# Nanobody variants against an actinomycete phosphopantetheine attachment site

A conserved serine, the residue to which carrier proteins attach their phosphopantetheine arm, marks the surface studied here. The target was a phosphopantetheine attachment site domain from Actinomycetes, and the binder was a nanobody (VHH).

Target sequence: MTEQAWTAPFEETLRRYLTLLPPGTPISEDLSLATYGVDSLATVSLLLDLEEAFDVTFPDHLLTESTFATPAGLWAVIDSLLVHDSAR

Starting nanobody: EVQLVESGGGLVKPGGSLRLSCAASGFTFSNYIMAWFRQAPGKEREFVSAITTDGFAFYADSVKGRFTISRDNAKNSLYLQMNSLRAEDTAVYYCAAYLYEPGYGLYEDGGVWGQGTLVTVSS

A model of the two together, with the target as the first chain:
């Protein structure tokens, strides 16, 4: 059983970069971002859009092509950063 | 007028080092994402590295660990330190600039480009 585990703002941001994915197509957790339009330069702008949308900063060691390989992997990093931002 | 001028290319032996520079004018340099691309003879142009306005650097896997991108906003300059050079690094290297706007994607042919500087690594 597969669930989409990310928020609407994440999906809206991601869809702007999936230019090769037909409109209205569900974004699967393991979808290859590179195959559907997220090349190296698009990755840079996607990073900046996500950092702005979620008010997070990606740590340097996670700024790699593998982090931006799939929606689930990318969301997992963002979700982790949001949890750590509520430090108690 | 937006202009980018690359320099620092030359002939170097495998294992050697070069530092490329890109001087920018005609725009607010600190607002632009800066990038290096390269094109070997008979090959398609390929991404090498980019640096964001915040100083975050991204590298193609083929150069990671050997090349270091940097910028000096006070001098309107972009740099690429290339170490441990290999014959396959032989190419014309191009500087490119992209204005980031939230919600607008960055695309290779949407940037401003320099004329390139030749790097030759002879085996």

Nothing was measured in a laboratory: the structures were predicted, and each effect was computed from them. Numbering runs sequentially along each chain and follows no antibody scheme.

The starting nanobody lay against the target helix running from that serine, Ser40, to Glu52, and also reached target Leu63 to Glu65. Each step modified the best design so far.

## F56R + Y107T

In the binder, Phe56 of CDR2 rested against target Leu63, while Tyr107 of CDR3 grazed target Leu41. Predicted affinity was higher with both replaced, and the pair was kept. Arg56 formed a salt bridge with target Glu51, whereas Thr107 made no lasting contact. The charge pairing probably helped, although the changes were not separated.

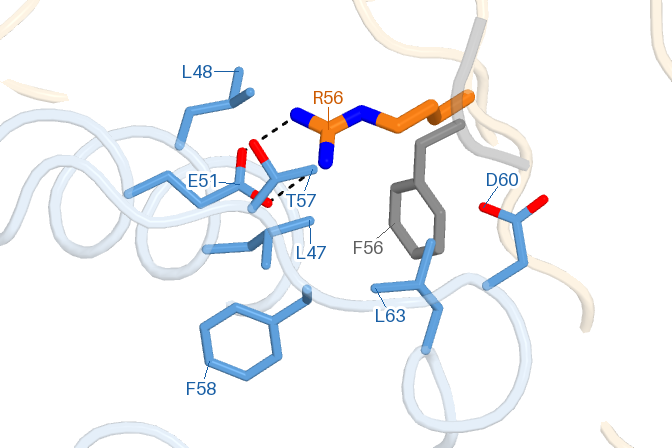
F56R near target Glu51, Phe58 and Leu63, with the old side chain gray, the new one orange and target residues blue. Here and below, any dashes link polar atoms that lie close in one sampled model; the text follows the consensus of the predictions, so the two can differ.

## T52L

Binder Thr52 in CDR2 lay against target Leu48. Leucine was predicted to strengthen binding greatly and was carried forward. It only brushed target Val44, Leu47 and Leu48, but binder Arg56 now reached target Leu63 and hydrogen-bonded to the backbone of target Phe58. A nonpolar side chain may have suited this hydrophobic patch and helped its neighbours settle.

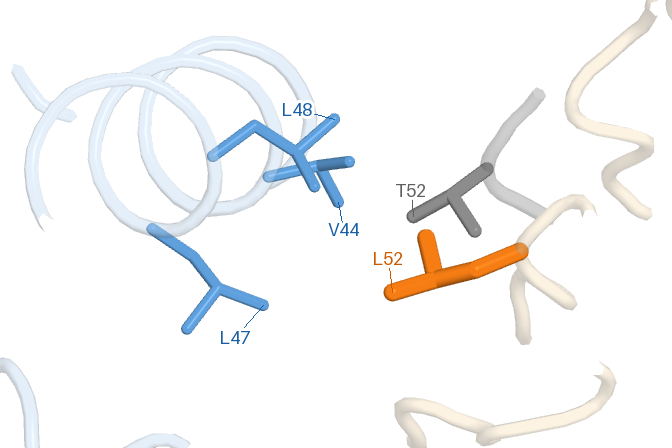
T52L beside target Val44, Leu47 and Leu48.

## G105K + L106N

In CDR3, Gly105 lightly touched target Tyr17 and Ser45; Leu106 contacted target Leu41 and hydrogen-bonded through its backbone to Ser45. The double change lowered predicted affinity and was dropped. Lys105 made hydrogen bonds to target Tyr17, Thr19 and Gly37, and Asn106 still met Leu41 and Ser45. These bonds may not have repaid the cost of stripping water from polar groups and losing leucine's hydrophobic surface.

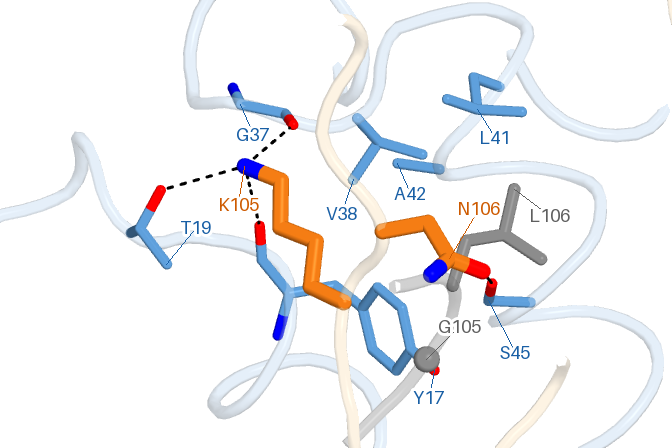
G105K + L106N near target Tyr17, Thr19, Leu41 and Ser45, with the old binder overlaid on the new pose.

## R56A + Y98F

Binder Arg56 engaged target Glu51, Phe58 and Leu63, and Tyr98 in CDR3 leaned on target Leu41. Together the changes were predicted to weaken binding, so the pair was set aside. Phe98 preserved the Leu41 contact, but Ala56 only skimmed target Asp60 and Leu63. Losing arginine's salt bridge and hydrogen bond was the likelier cause.

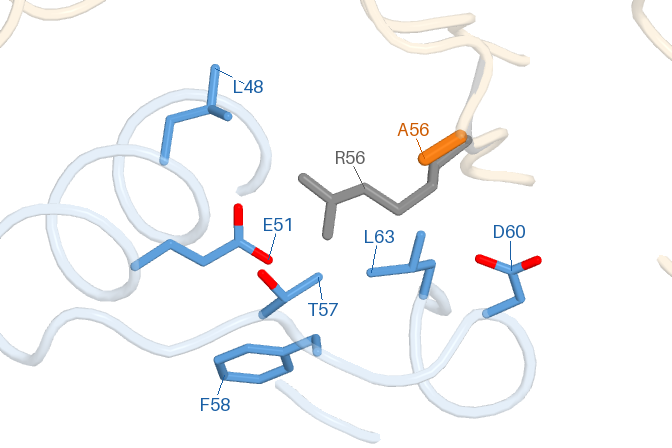
R56A near target Glu51, Asp60 and Leu63.

## A57L + G105Y

Ala57 in CDR2 had marginal contact with target Leu63, as did binder Gly105 with target Tyr17 and Ser45. This variant had lower predicted affinity and was not kept. Tyr105 settled against Tyr17 and Leu57 remained peripheral, while binder Phe58 lost target Thr64 and Glu65, and framework Phe37 lost target Leu41. The added bulk may have shifted the binder.

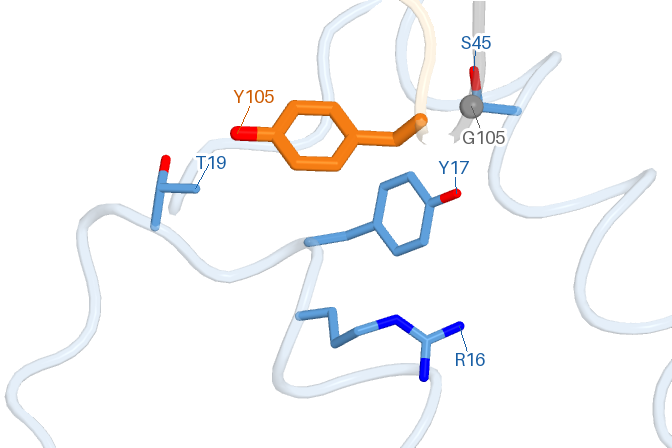
G105Y beside target Arg16, Tyr17, Thr19 and Ser45.

## L52D

Binder Leu52 sat at the edge of target Val44, Leu47 and Leu48. With aspartate, predicted affinity was far lower, and leucine stayed. Asp52 contacted Leu48, but binder Arg56 lost its hydrogen bond to the target backbone, and binder Phe58 lost target Thr43 and Thr64. A carboxylate was probably costly against this nonpolar patch.

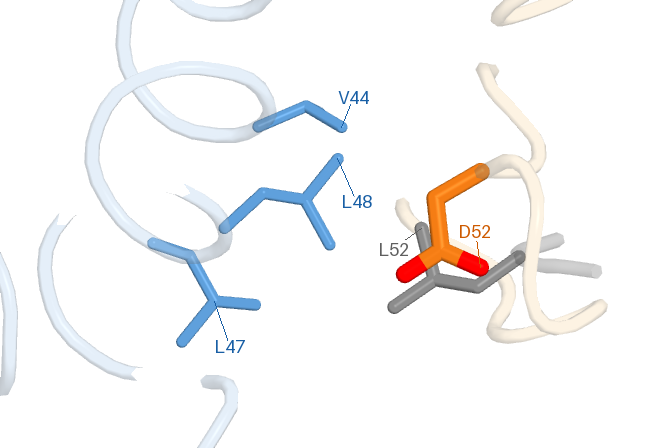
L52D beside target Val44, Leu47 and Leu48.

## Y59T + Y98F

Tyr59 in CDR2 grazed target Leu63 and Glu65, and binder Tyr98 rested on target Leu41. The pair was predicted to strengthen binding and entered the best design so far. Thr59 still brushed Leu63, and Phe98 still met Leu41. These similar contacts did not explain the gain, and neither change could be credited alone.

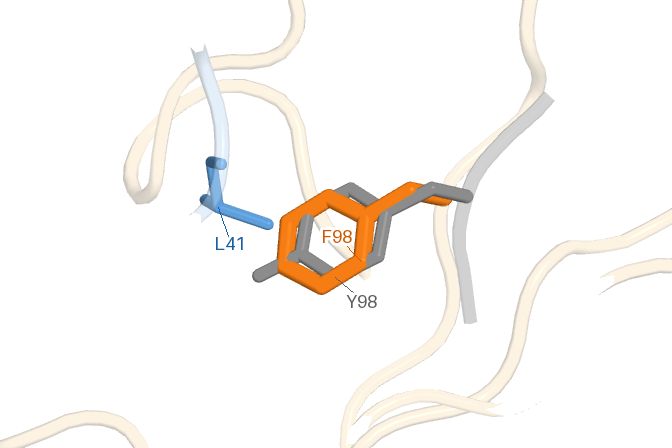
Y98F next to target Leu41.

## L52G + F58A

Binder Leu52 bordered the hydrophobic patch, while its CDR2 neighbour Phe58 spanned target Ser40, Thr43, Leu63, Thr64 and Glu65. Predicted affinity fell sharply, and both changes were discarded. Gly52 and Ala58 made only faint contacts, and binder Leu106 lost its hold on target Val44 and Ser45. Removing both large side chains likely left the interface poorly filled.

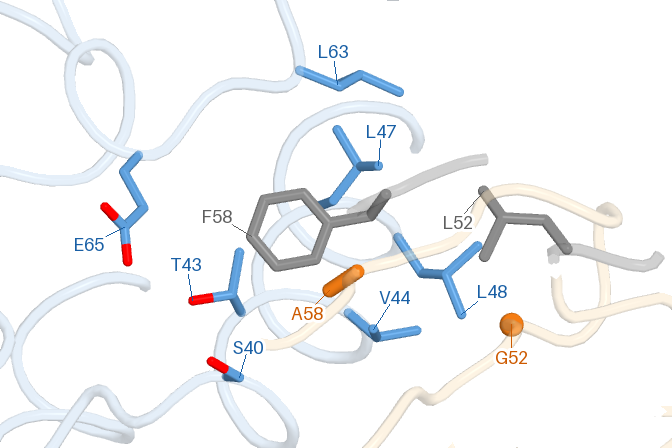
L52G + F58A among target Ser40, Thr43, Val44, Leu48 and Leu63.

## R56N

This step changed only binder Arg56, the partner of target Glu51, Phe58 and Leu63. Asparagine was predicted to weaken binding and was not adopted. It retained the hydrogen bond to the target Phe58 backbone and lay against target Asp60 and Leu63, but formed no salt bridge. This suggested that arginine's charge and reach mattered.

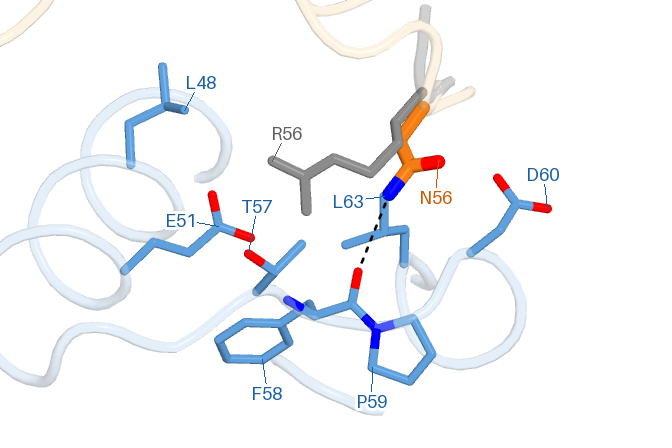
R56N near target Glu51, Phe58, Asp60 and Leu63.

## R56V + G103Y

Binder Arg56 paired with target Glu51, and the backbone of Gly103 in CDR3 hydrogen-bonded to target Asp49. Replacing both gave much lower predicted affinity, so neither change was kept. Tyr103 preserved the backbone bond and reached target Arg16, but Val56 lacked arginine's polar contacts, and binder Pro102 lost target Glu52. Disturbance of CDR3 may have compounded the missing salt bridge.

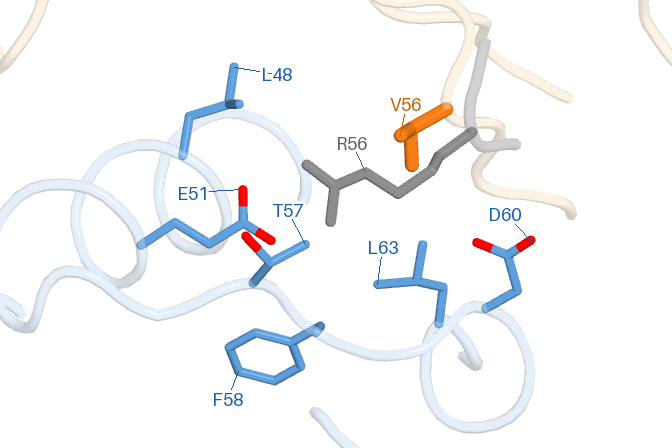
R56V near target Glu51, Asp60 and Leu63.

## Y104F

Tyr104 in CDR3 made only glancing contact with target Tyr17 and Ser45. Predicted affinity was essentially unchanged by phenylalanine, and tyrosine was retained. Phe104 was equally peripheral, suggesting that the hydroxyl contributed little.

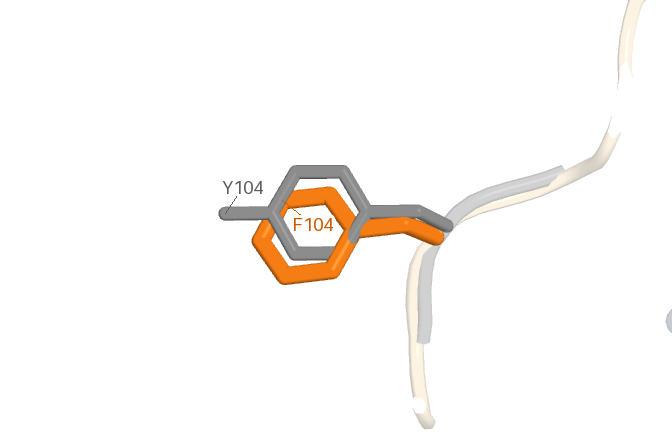
Y104F, with no target residue close enough to be drawn.

## P102R + L106R

In CDR3, Pro102 rested on target Glu52, while Leu106 covered target Leu41 and Val44 and bonded to Ser45. The arginines were predicted to weaken binding and were dropped. Both formed salt bridges, Arg102 with Glu52 and Arg106 with target Asp39, but leucine's contacts disappeared. The new charge pairs apparently could not make up for that loss.

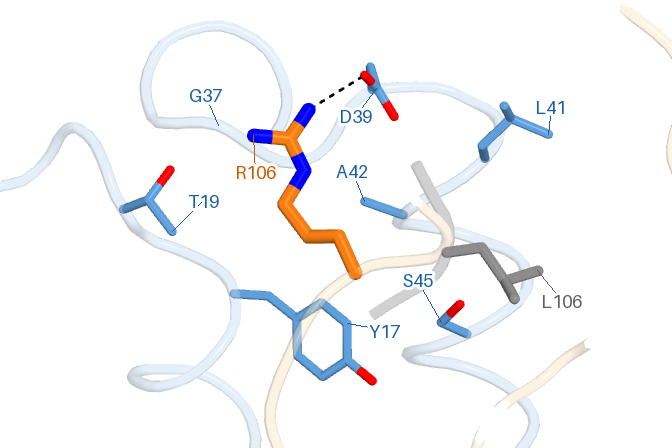
L106R near target Asp39, Leu41 and Ser45.

## L52M + L106W

Binder Leu52 skirted target Val44, Leu47 and Leu48, and binder Leu106 engaged target Leu41, Val44 and Ser45. Predicted affinity was lower after this step, so both leucines remained. Met52 pressed against Leu47 and Leu48; Trp106 covered leucine's former partners but lacked the backbone bond to Ser45. The larger ring may have displaced the loop, though methionine's share was unresolved.

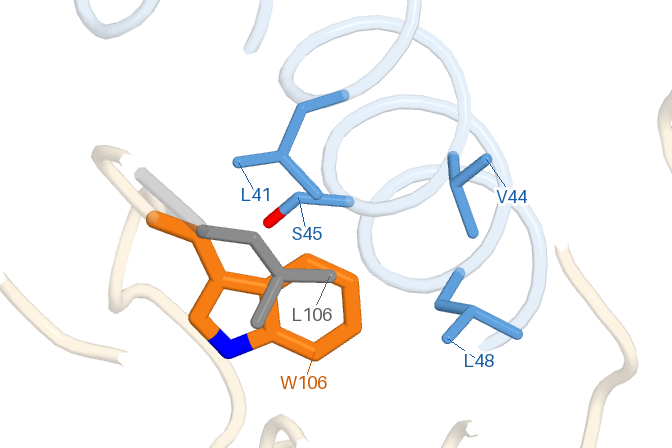
L106W against target Leu41, Val44, Ser45 and Leu48.

## L106Y

Binder Leu106, in contact with target Leu41, Val44 and Ser45, was next changed alone. Tyrosine was predicted to weaken binding severely and was rejected. It touched Leu41 and Ser45 but lost Val44 and the backbone hydrogen bond, while binder Pro102 parted from target Glu52. Leucine's compact, branched shape probably fitted this spot better than a ring.

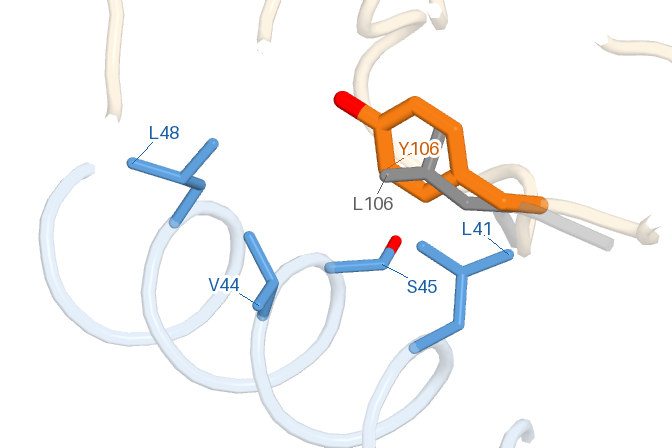
L106Y against target Leu41, Val44, Ser45 and Leu48.

## Y100V + E108L

In CDR3, Tyr100 lay on target Leu48 and hydrogen-bonded to the side chain and backbone of target Asp49; Glu108 touched target Leu41. The combination had lower predicted affinity and was left behind. Leu108 maintained the Leu41 contact, but Val100 made no stable contact, pointing to the loss of tyrosine's ring and hydroxyl as the likelier cause.

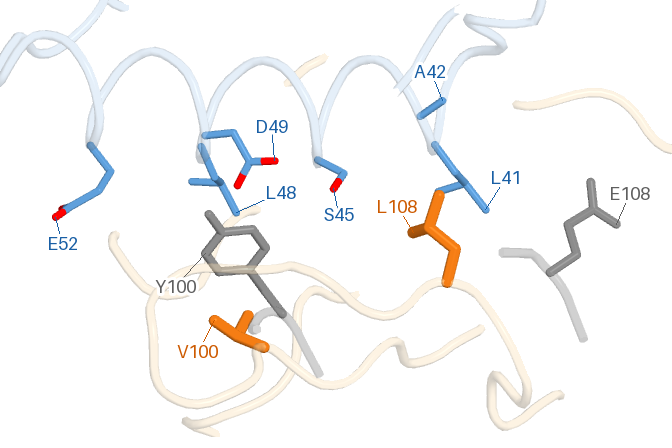
Y100V + E108L near target Leu41, Leu48 and Asp49.

## R56S

Serine replaced binder Arg56, which linked target Glu51, Phe58 and Leu63. The change was predicted to weaken binding, and arginine stayed. Ser56 scarcely reached target Asp60 and Leu63, consistent with a need for a long, positive side chain here.

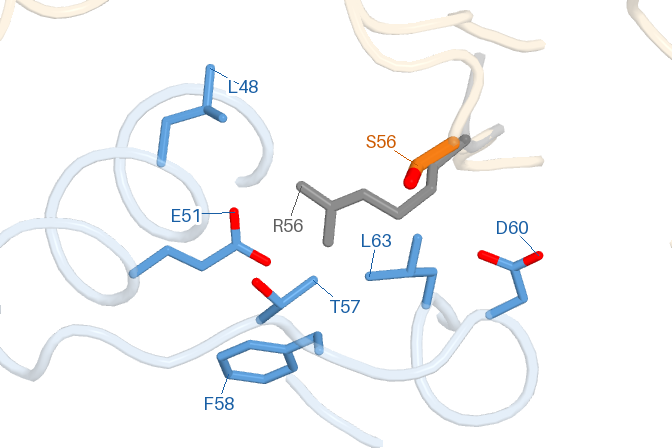
R56S near target Glu51, Phe58, Asp60 and Leu63.

## T52L + F56R + Y59T + Y98F + Y107T

The best design overall came from the Y59T + Y98F step and carried these five changes. Its predicted affinity was far higher than that of the starting nanobody, and its interface was modelled with confidence.

Final nanobody: EVQLVESGGGLVKPGGSLRLSCAASGFTFSNYIMAWFRQAPGKEREFVSAILTDGRAFTADSVKGRFTISRDNAKNSLYLQMNSLRAEDTAVYYCAAFLYEPGYGLTEDGGVWGQGTLVTVSS

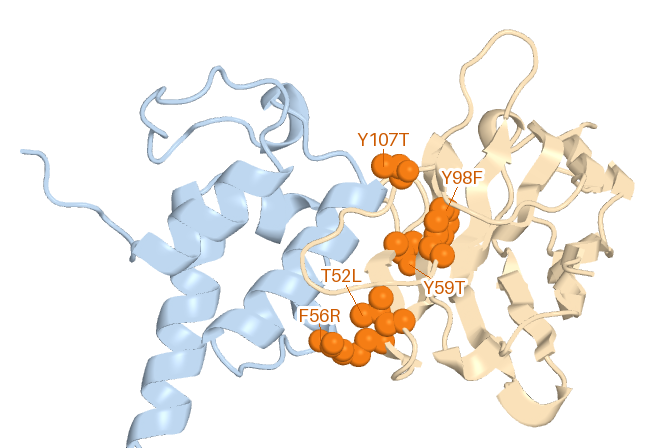
The final complex, with the target pale blue, the binder pale orange and side chains that differ from the start as orange spheres.

In CDR2, the predictions favored leucine at 52 beside target Val44, Leu47 and Leu48, arginine at 56 to pair with target Glu51, and phenylalanine at 58 spanning target Ser40, Thr43 and Leu63 to Glu65. In CDR3, they favored tyrosine at 100 facing target Leu48 and Asp49, and leucine at 106 on target Leu41 and Val44, with its backbone bonded to Ser45. Support for binder positions 58 and 100 came only from paired changes. Binder Phe37, Phe98 and Glu108 also surrounded target Leu41, while binder Pro102 and Gly103 met target Glu52 and Asp49, respectively.

The predictions disfavored a negative charge at binder position 52, shorter neutral residues at 56, trimming 52 and 58 together, and tyrosine at 106. Variants with polar, charged or bulkier residues at 106 alongside another change also fared worse. Extra hydrogen bonds or salt bridges were not favored when they came at the expense of the close nonpolar fit along the target helix.